Mutating a nanobody against a Thiomicrospira DUF4168 protein

The target was a DUF4168 domain-containing protein from Thiomicrospira.

Target sequence: MKLWMAALALSGGMMTTQVALAHNHTAPVSAETSAMPSDADVDLFAQSIINVENLKQKYQMDLMQMPEAEVTEQLLEEVNARFEQEAIALIEKEGMSVEKYGEMIGLLQQNPEFLAKVQQRVDALQ

Starting nanobody, numbered sequentially along the chain: QVQLVESGGGLVQAGGSLRLSCAASGSIFSDAVIGWYRQAPGKQRDFLAVITSGGSTKYADSVKGRFTISRDNAKNTAYLQMNSLKVEDTAVYYCAALLLSIGGKVYWGQGTQVTVSS

Predicted complex (target, then binder):
């Protein structure tokens, strides 16, 4: 499975949960350690990518077997929305928040070292 | 925008074989699911086979064991190997592509004629 930024991103129905409140604890933010997620987070992310991609392929295969007249633009919009809802559920069931998944997708798009690490982990899980 | 062009059709005797090709232009072939369909004169377009980007396949019962779908993502091409052809396999054969993402759409080729003679 090769990682593609557009293929891994959920469309505009993706919900990011905003944690509105910071605790009164002092947060040291001068560290550069924010550049690489932990190995445990990489494992959860890689499994979530696999689960979401498998779900996408199932929906696509089912659509392609339907009578041509039934595959309307409206149906494709409805199926895409259902796919997004179920993908969110799969991510959360794996133990990763949708917000964290979205952040790691963003990092994947911006950081070649992270992309290589995730690709290696996805390859290992298959 | 994706464009699909089928090739490899023609006249073949019953019991023979043909290999159809579906060449894609555009940037999304490797992510797309690809299907093969056919339409005989006076009939609706029938599903034959589908292959996902990951290589999983499914076939209509009428062609299982005789037809094989495959893909070569490096060449942006899908194939339909048709063996043990029968006169009732005579039809125009179409490929189609779908990527379920923002603005998902089914793209169709123009078709290629397969004629099986007895």
């Amino acid at each position: 499975m090769k990682l593609w930024m557009a293929a891994l991103a959920l469309s505009g129905g993706m919900m990011t949960t905003q944690v509105a409140l910071a605790h009164n604890h002092t947060a040291p933010v001068s560290a550069e350690t924010s550049a690489m997620p932990s190995d445990a987070d990489v494992d959860l992310f890689a499994q979530s990518i696999i689960n979401v991609e498998n779900l996408k392929q199932k929906y696509q295969m089912d659509l392609m077997q339907m009578p041509e007249a039934e595959v309307t633009e409206q149906l494709l919009e409805e199926v895409n929305a259902r796919f997004e809802q179920e993908a969110i559920a799969l991510i959360e069931k794996e133990g990763m928040s949708v917000e964290k998944y979205g952040e790691m997708i963003g990092l994947l798009q911006q950081n070649p070292e992270f992309l290589a690490k995730v690709q290696q982990r996805v390859d290992a899980l298959q | 925008q994706v464009q699909l062009v089928e090739s490899g059709g023609g006249l073949v005797q019953a019991g023979g074989s043909l290999r159809l090709s579906c060449a894609a232009s555009g940037s999304i072939f490797s992510d797309a699911v690809i299907g093969w369909y056919r339409q005989a004169p006076g009939k609706q377009r029938d599903f034959l086979a589908v292959i996902t980007s990951g290589g999983s396949t499914k076939y209509a019962d009428s062609v299982k064991g005789r037809f094989t779908i495959s893909r070569d993502n490096a060449k942006n091409t899908a194939y339909l190997q048709m063996n043990s052809l029968k006169v009732e396999d005579t039809a125009v054969y179409y490929c189609a592509a779908l990527l379920l993402s923002i603005g998902g759409k089914v793209y169709w080729g123009q078709g290629t004629q397969v004629t099986v003679s007895s």

All structures and changes in binding described here are computed predictions, not measurements.

The first mutant combined K58N in the nanobody's CDR2 with V106I in CDR3, and predicted binding was essentially unchanged. The long side chain of K58 had lain against the target's M61 and Q65. The shorter asparagine gave up M61 but kept Q65 and added a hydrogen bond to it. Isoleucine at 106 reached the target's V71, which valine had only grazed. These new contacts brought no net gain, and the starting design remained the reference, the design on which each mutant was built and against which it was compared.

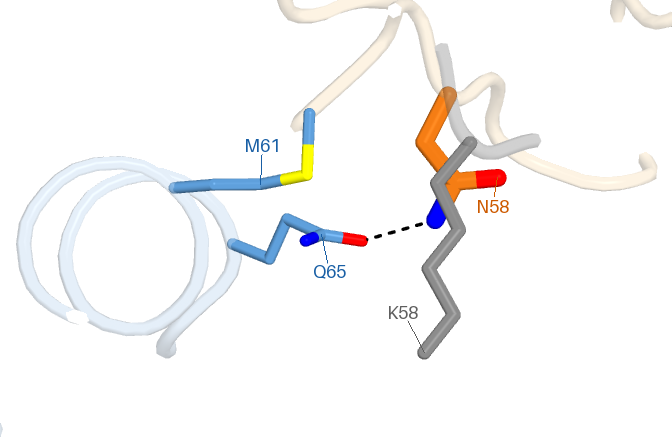
K58N beside the target's M61 and Q65, with the old side chain in gray, the new one in orange and target residues in blue. In every panel, a dashed line is a polar contact in that particular model; the description keeps to bonds found in a majority of the models.

Pairing S30Y in CDR1 with K58Q also left the modelled interaction about where it was. S30 had no lasting contact with the target, whereas the tyrosine reached the target's K2. Glutamine at 58 was long enough to stay against both M61 and Q65 of the target, and its amide formed a hydrogen bond to Q65. Again, a longer set of contacts did not amount to a better prediction, and neither mutation was kept.

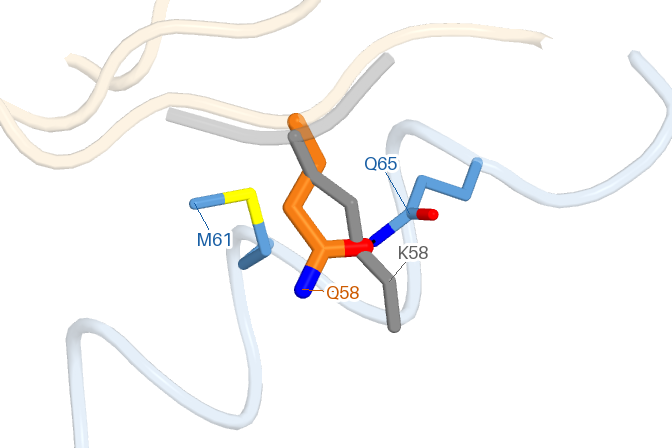
K58Q with the target's M61 and Q65.

T52S together with K58N, both in CDR2, came out ahead in the prediction. T52 had touched the target's Q57 and M61 and hydrogen-bonded to Q57; serine, which lacks threonine's methyl group, retained only the M61 contact. N58 again bonded to the target's Q65. Elsewhere, the nanobody's D31 gained a backbone hydrogen bond to the target's Q57 and a contact with A7, while its V33 met the target's M61. Smaller side chains may have let CDR1 settle against the target helix. The earlier neutral result with K58N hints at a role for T52S, but neither was tested alone. This double mutant became the reference.

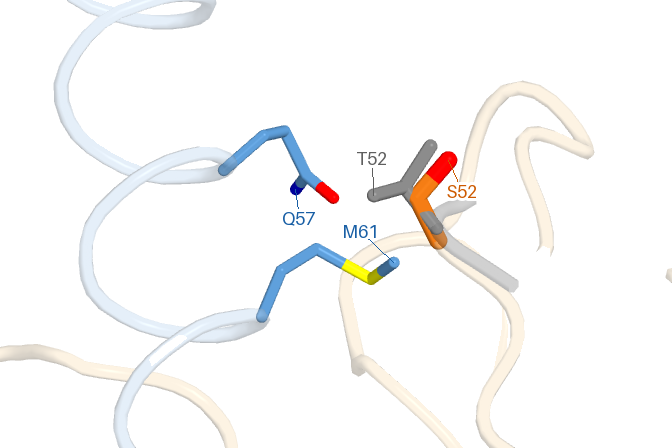
T52S with the target's Q57 and M61.

With L99I in CDR3, predicted binding was reduced. L99 had only brushed the target's K56 and Q60, and isoleucine brushed Q60 alone. Its neighbors changed too: the nanobody's L100 picked up the target's K56, and its I102 lost the target's S11. Isoleucine branches closer to the backbone than leucine does, so it may have altered the loop's shape even from a position that made little contact. Leucine was retained.

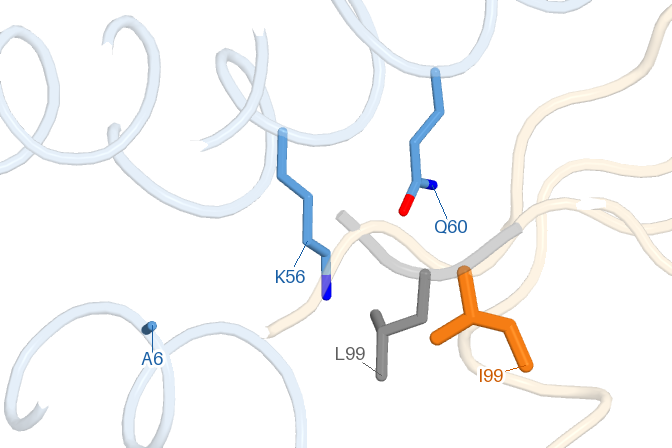
L99I with the target's A6, K56 and Q60.

L98V, one position earlier in CDR3, ranked far lower than the reference. L98 had rested against Q60, L63 and M64, a largely hydrophobic patch on the target helix. The valine mutant could not be placed reliably on the target, so there were no new contacts to inspect. Valine is also hydrophobic, but it is shorter and branches earlier, which suggests that this position needed leucine's reach and shape. The mutation was dropped.

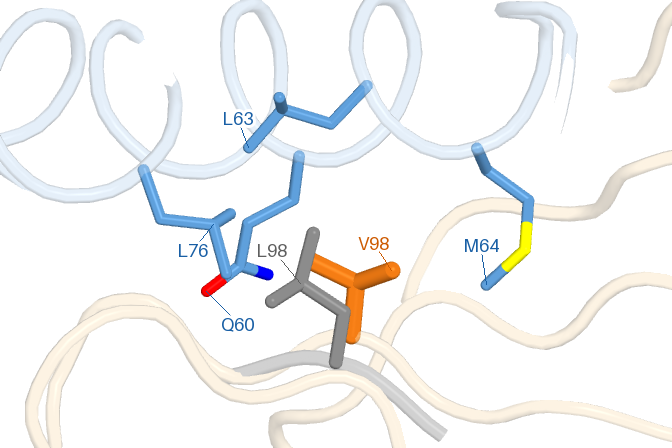
L98V with the target's Q60, L63, M64 and L76.

The modelled interaction got stronger with I102P, also in CDR3. Isoleucine and proline both touched the target's S11, so the contacts did not explain the gain. Proline's ring restricts the backbone, and one possibility is that it held the loop in a shape suited to the target. I102P joined T52S and K58N in the reference.

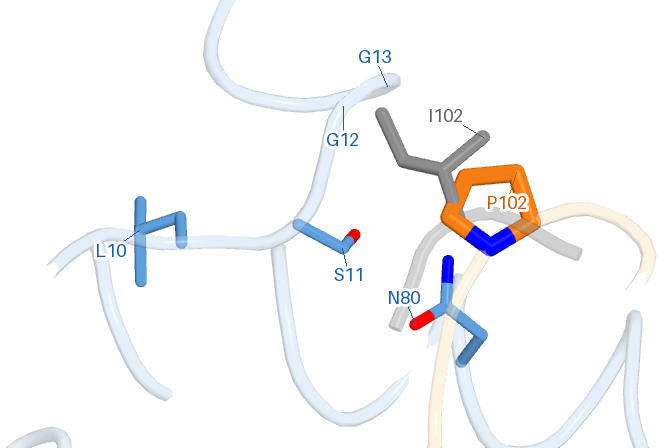
I102P with the target's L10, S11, G12, G13 and N80.

A mutant carrying L100M and P102A fell far behind in the prediction. In the reference, L100 made a backbone hydrogen bond to the target's Q60 and lay against Q60, V79, N80 and F83, while P102 touched the target's S11. No trustworthy arrangement of the mutant complex emerged. Methionine is more flexible than leucine and alanine frees a backbone that proline constrains, so the pair may have loosened CDR3. The loss could not be assigned to either mutation, and both were discarded.

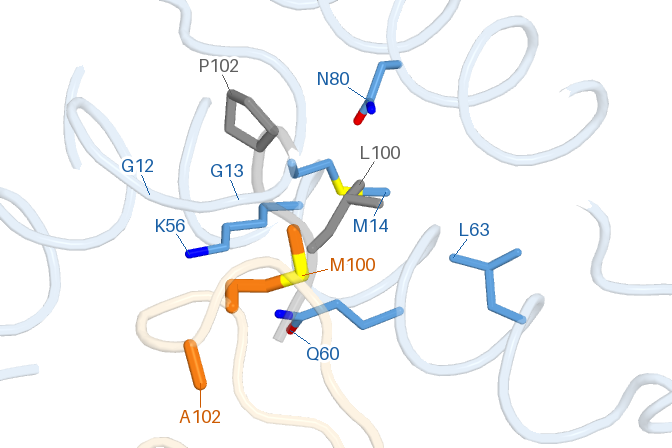
L100M and P102A with the target's G12, G13, M14, K56, Q60, L63 and N80.

Combining S53N in CDR2 with P102Q made the modelled interaction weaker. S53 had bonded to the target's Q57 through both side chain and backbone interactions. Asparagine kept the backbone bond, leaned on Q57 and formed a hydrogen bond to the target's E53. Glutamine at 102, however, had no steady partner. The nanobody's L100 exchanged the target's V79 and N80 for K56, and its framework residue R45 lost close packing against the target's E68. A rearranged CDR3 may have outweighed the new hydrogen bond, although the two mutations were not separated. The reference stood.

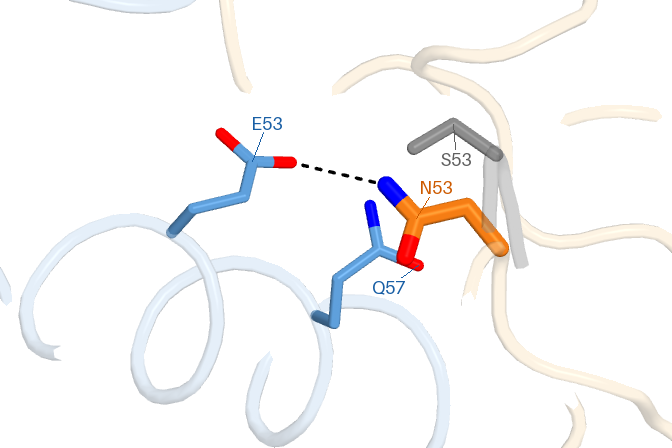
S53N with the target's E53 and Q57.

S56N in CDR2 with L100F in CDR3 ranked lower as well. Position 56 stayed at the fringe, with asparagine skimming the target's Q57 as well as M61. Phenylalanine kept the target partners of L100 and added K56, Y59 and L63, but lost the backbone hydrogen bond to Q60. The nanobody's S52 gained a hydrogen bond to the target's Q57, while its S53 lost a backbone bond to that residue. In the framework, Y37 and R45 no longer sat snugly against the target's M64 and E68, respectively. The bulky ring may have won local contacts at the expense of the overall fit, though S56N could have contributed. Neither was carried forward.

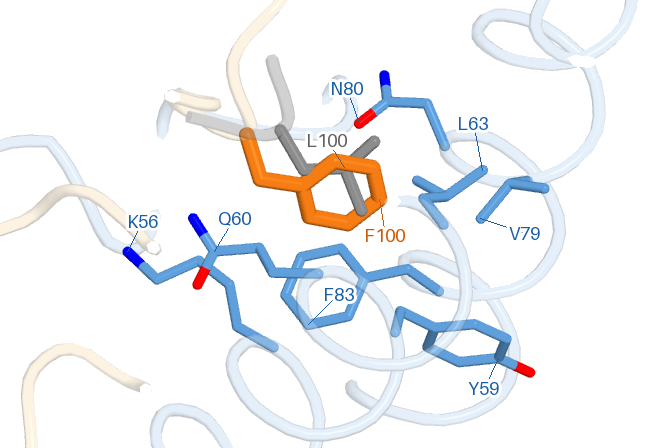
L100F with the target's K56, Y59, Q60, L63, V79, N80 and F83.

Predicted binding was sharply reduced by S53Q plus L98W. The reference had used S53 to bond to the target's Q57 and L98 to cover the target's Q60, L63 and M64, but the mutant's position on the target was too uncertain to interpret. Tryptophan is much larger than leucine and may not have fitted. Taken with the valine result, this would suggest a narrow size preference at 98, although glutamine at 53 might also have been responsible. The reference was left as it was.

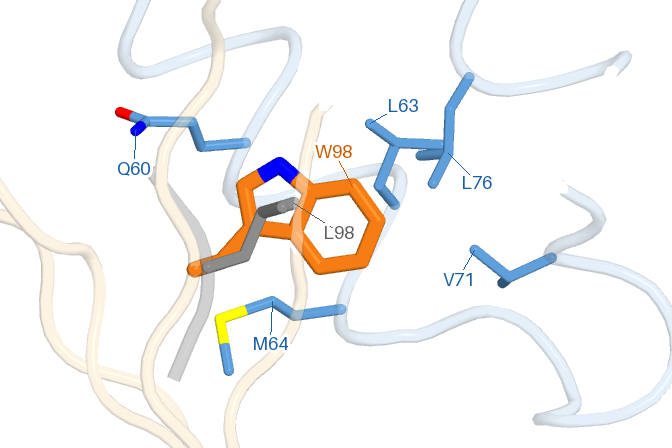
L98W with the target's Q60, L63, M64, V71 and L76.

The mutant with S53T and P102Y came out far behind in the prediction. Threonine preserved serine's hydrogen bonds to the target's Q57 and added some packing there. Tyrosine lost proline's contact with the target's S11 and found no stable replacement, while the nanobody's L100 traded the target's V79 for K56. These modest changes hardly accounted for so large a drop. Every mutant that replaced P102 had ranked lower, consistent with a structural role for proline, but each also carried a second mutation. This pair was set aside.

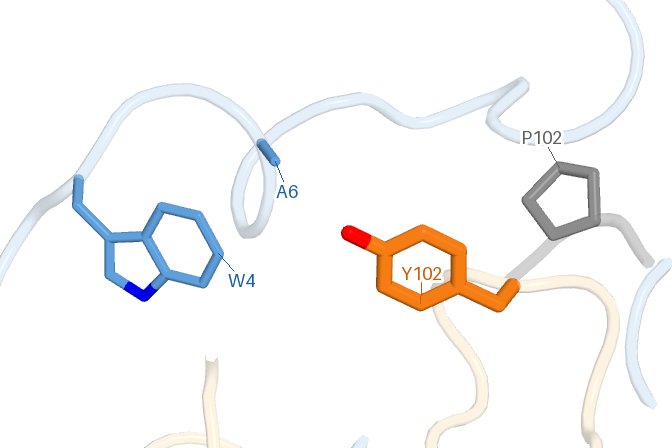
P102Y with the target's W4 and A6, the old binder laid onto the new pose.

V33A in CDR1 improved predicted binding. Valine had touched the target's Q60, M61 and M64; alanine touched only Q60, and the nanobody shifted on the target. In the new position, its S52 lay against the target's Q57 and hydrogen-bonded to it, and its S53 moved a backbone bond from the target's Q57 to Q60. The nanobody's L100 lost its backbone bond to Q60 and its contact with the target's V79. Removing bulk at 33 probably allowed CDR2 to seat more favorably along the helix, despite these losses. V33A was added to the reference.

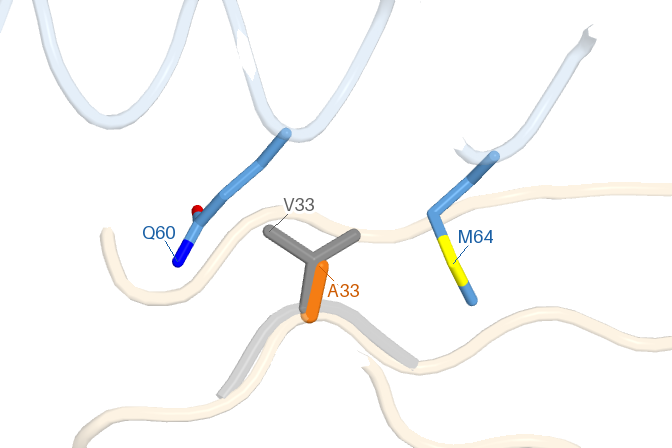
V33A with the target's Q60 and M64, the old binder laid onto the new pose.

Two CDR3 mutations, G103N and V106I, together made no clear difference to predicted binding. G103 had no regular contact, and asparagine only grazed the target's N80. V106 had been just within reach of the target's V71 and L76, and isoleucine made firmer contact with L76. The nanobody's S101 also met the target's T17. These additions appeared to be peripheral, and the reference did not change.

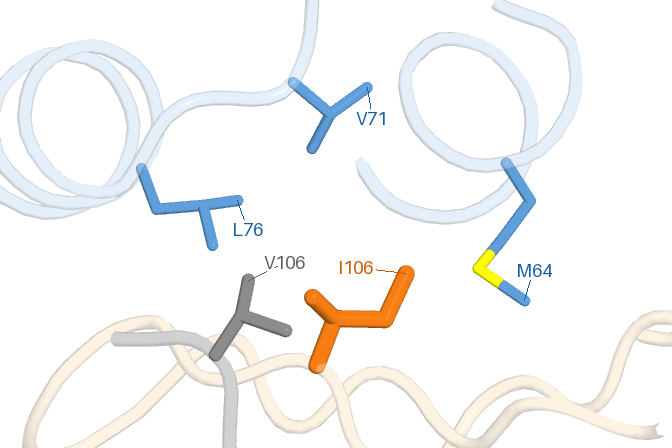
V106I, from the double mutant, with the target's M64, V71 and L76.

On its own, V106I ranked level with the reference. The extra carbon again turned a glancing approach to the target's L76 into a proper hydrophobic contact, with no evident benefit. This also made it unlikely that G103N had masked a useful effect of isoleucine. Valine stayed.

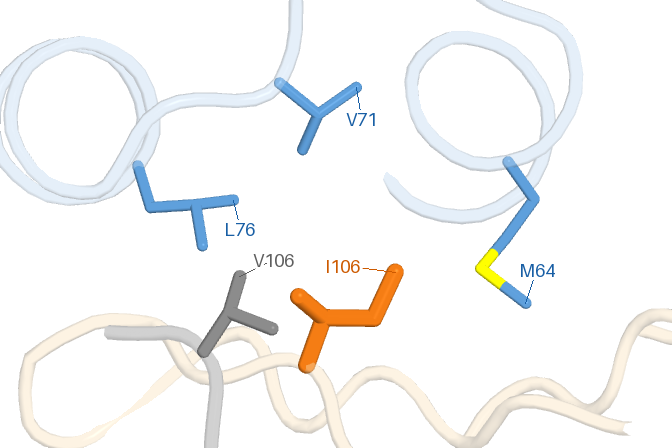
V106I alone with the target's M64, V71 and L76.

T57I in CDR2 left predicted binding about the same. Threonine and isoleucine both made only faint contact with the target's M61, so the more hydrophobic side chain apparently had little surface to bury. The nanobody's S30 gained a contact with the target's G12, but the mutation was not adopted.

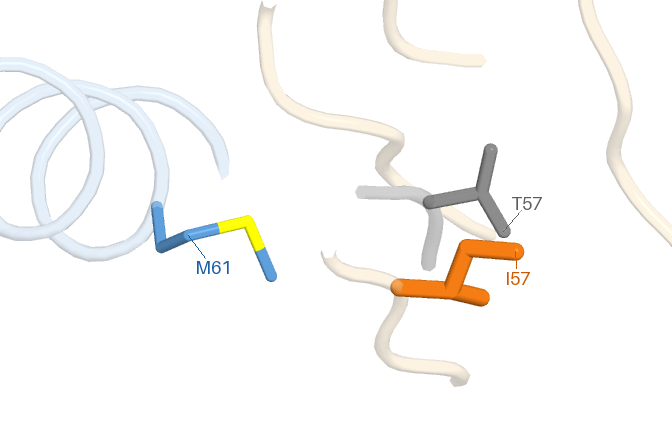
T57I with the target's M61.

The best design overall carried V33A, T52S, K58N and I102P. It ranked far higher than the starting nanobody in predicted binding, and its interface was modelled with confidence.

Final sequence: QVQLVESGGGLVQAGGSLRLSCAASGSIFSDAAIGWYRQAPGKQRDFLAVISSGGSTNYADSVKGRFTISRDNAKNTAYLQMNSLKVEDTAVYYCAALLLSPGGKVYWGQGTQVTVSS

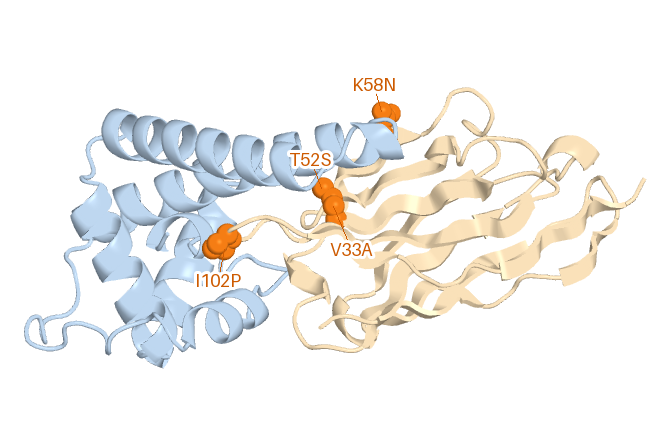
The final complex, with the target in pale blue, the nanobody in pale orange and the side chains that differ from the start as orange spheres.

The predictions favored a binder that fitted closely along the target's helical stretch from K56 to E68. Hydrophobic nanobody residues covered its nonpolar parts: L98 lay on L63 and M64, V50 on M61, M64 and Q65, and L100 on K56 and Y59. The target's glutamines suited small polar partners, with the nanobody's S52 and G54 bonding to Q57, D31 and S53 to Q60, and N58 to Q65. The framework contributed too, through Y37 bonding to the backbone of the target's M64, F47 resting on Q65, and R45 forming a salt bridge with E68, which W108 also touched. These framework positions and V50 were never varied, so their importance was inferred from the structure alone.

Within the nanobody, the predictions favored alanine at 33, serine at 52 paired with asparagine at 58, leucine at 98 and 99, and proline at 102. They argued against shortening 98 to valine and, less certainly because the mutations came in pairs, against aromatics at 98 or 100, methionine at 100 and replacing the proline. Larger side chains at 30, 57, 103 and 106 offered no predicted benefit. For this target, the modelled gains came with smaller side chains facing the helix and a probably stiffer CDR3, while extra contacts alone were a poor guide.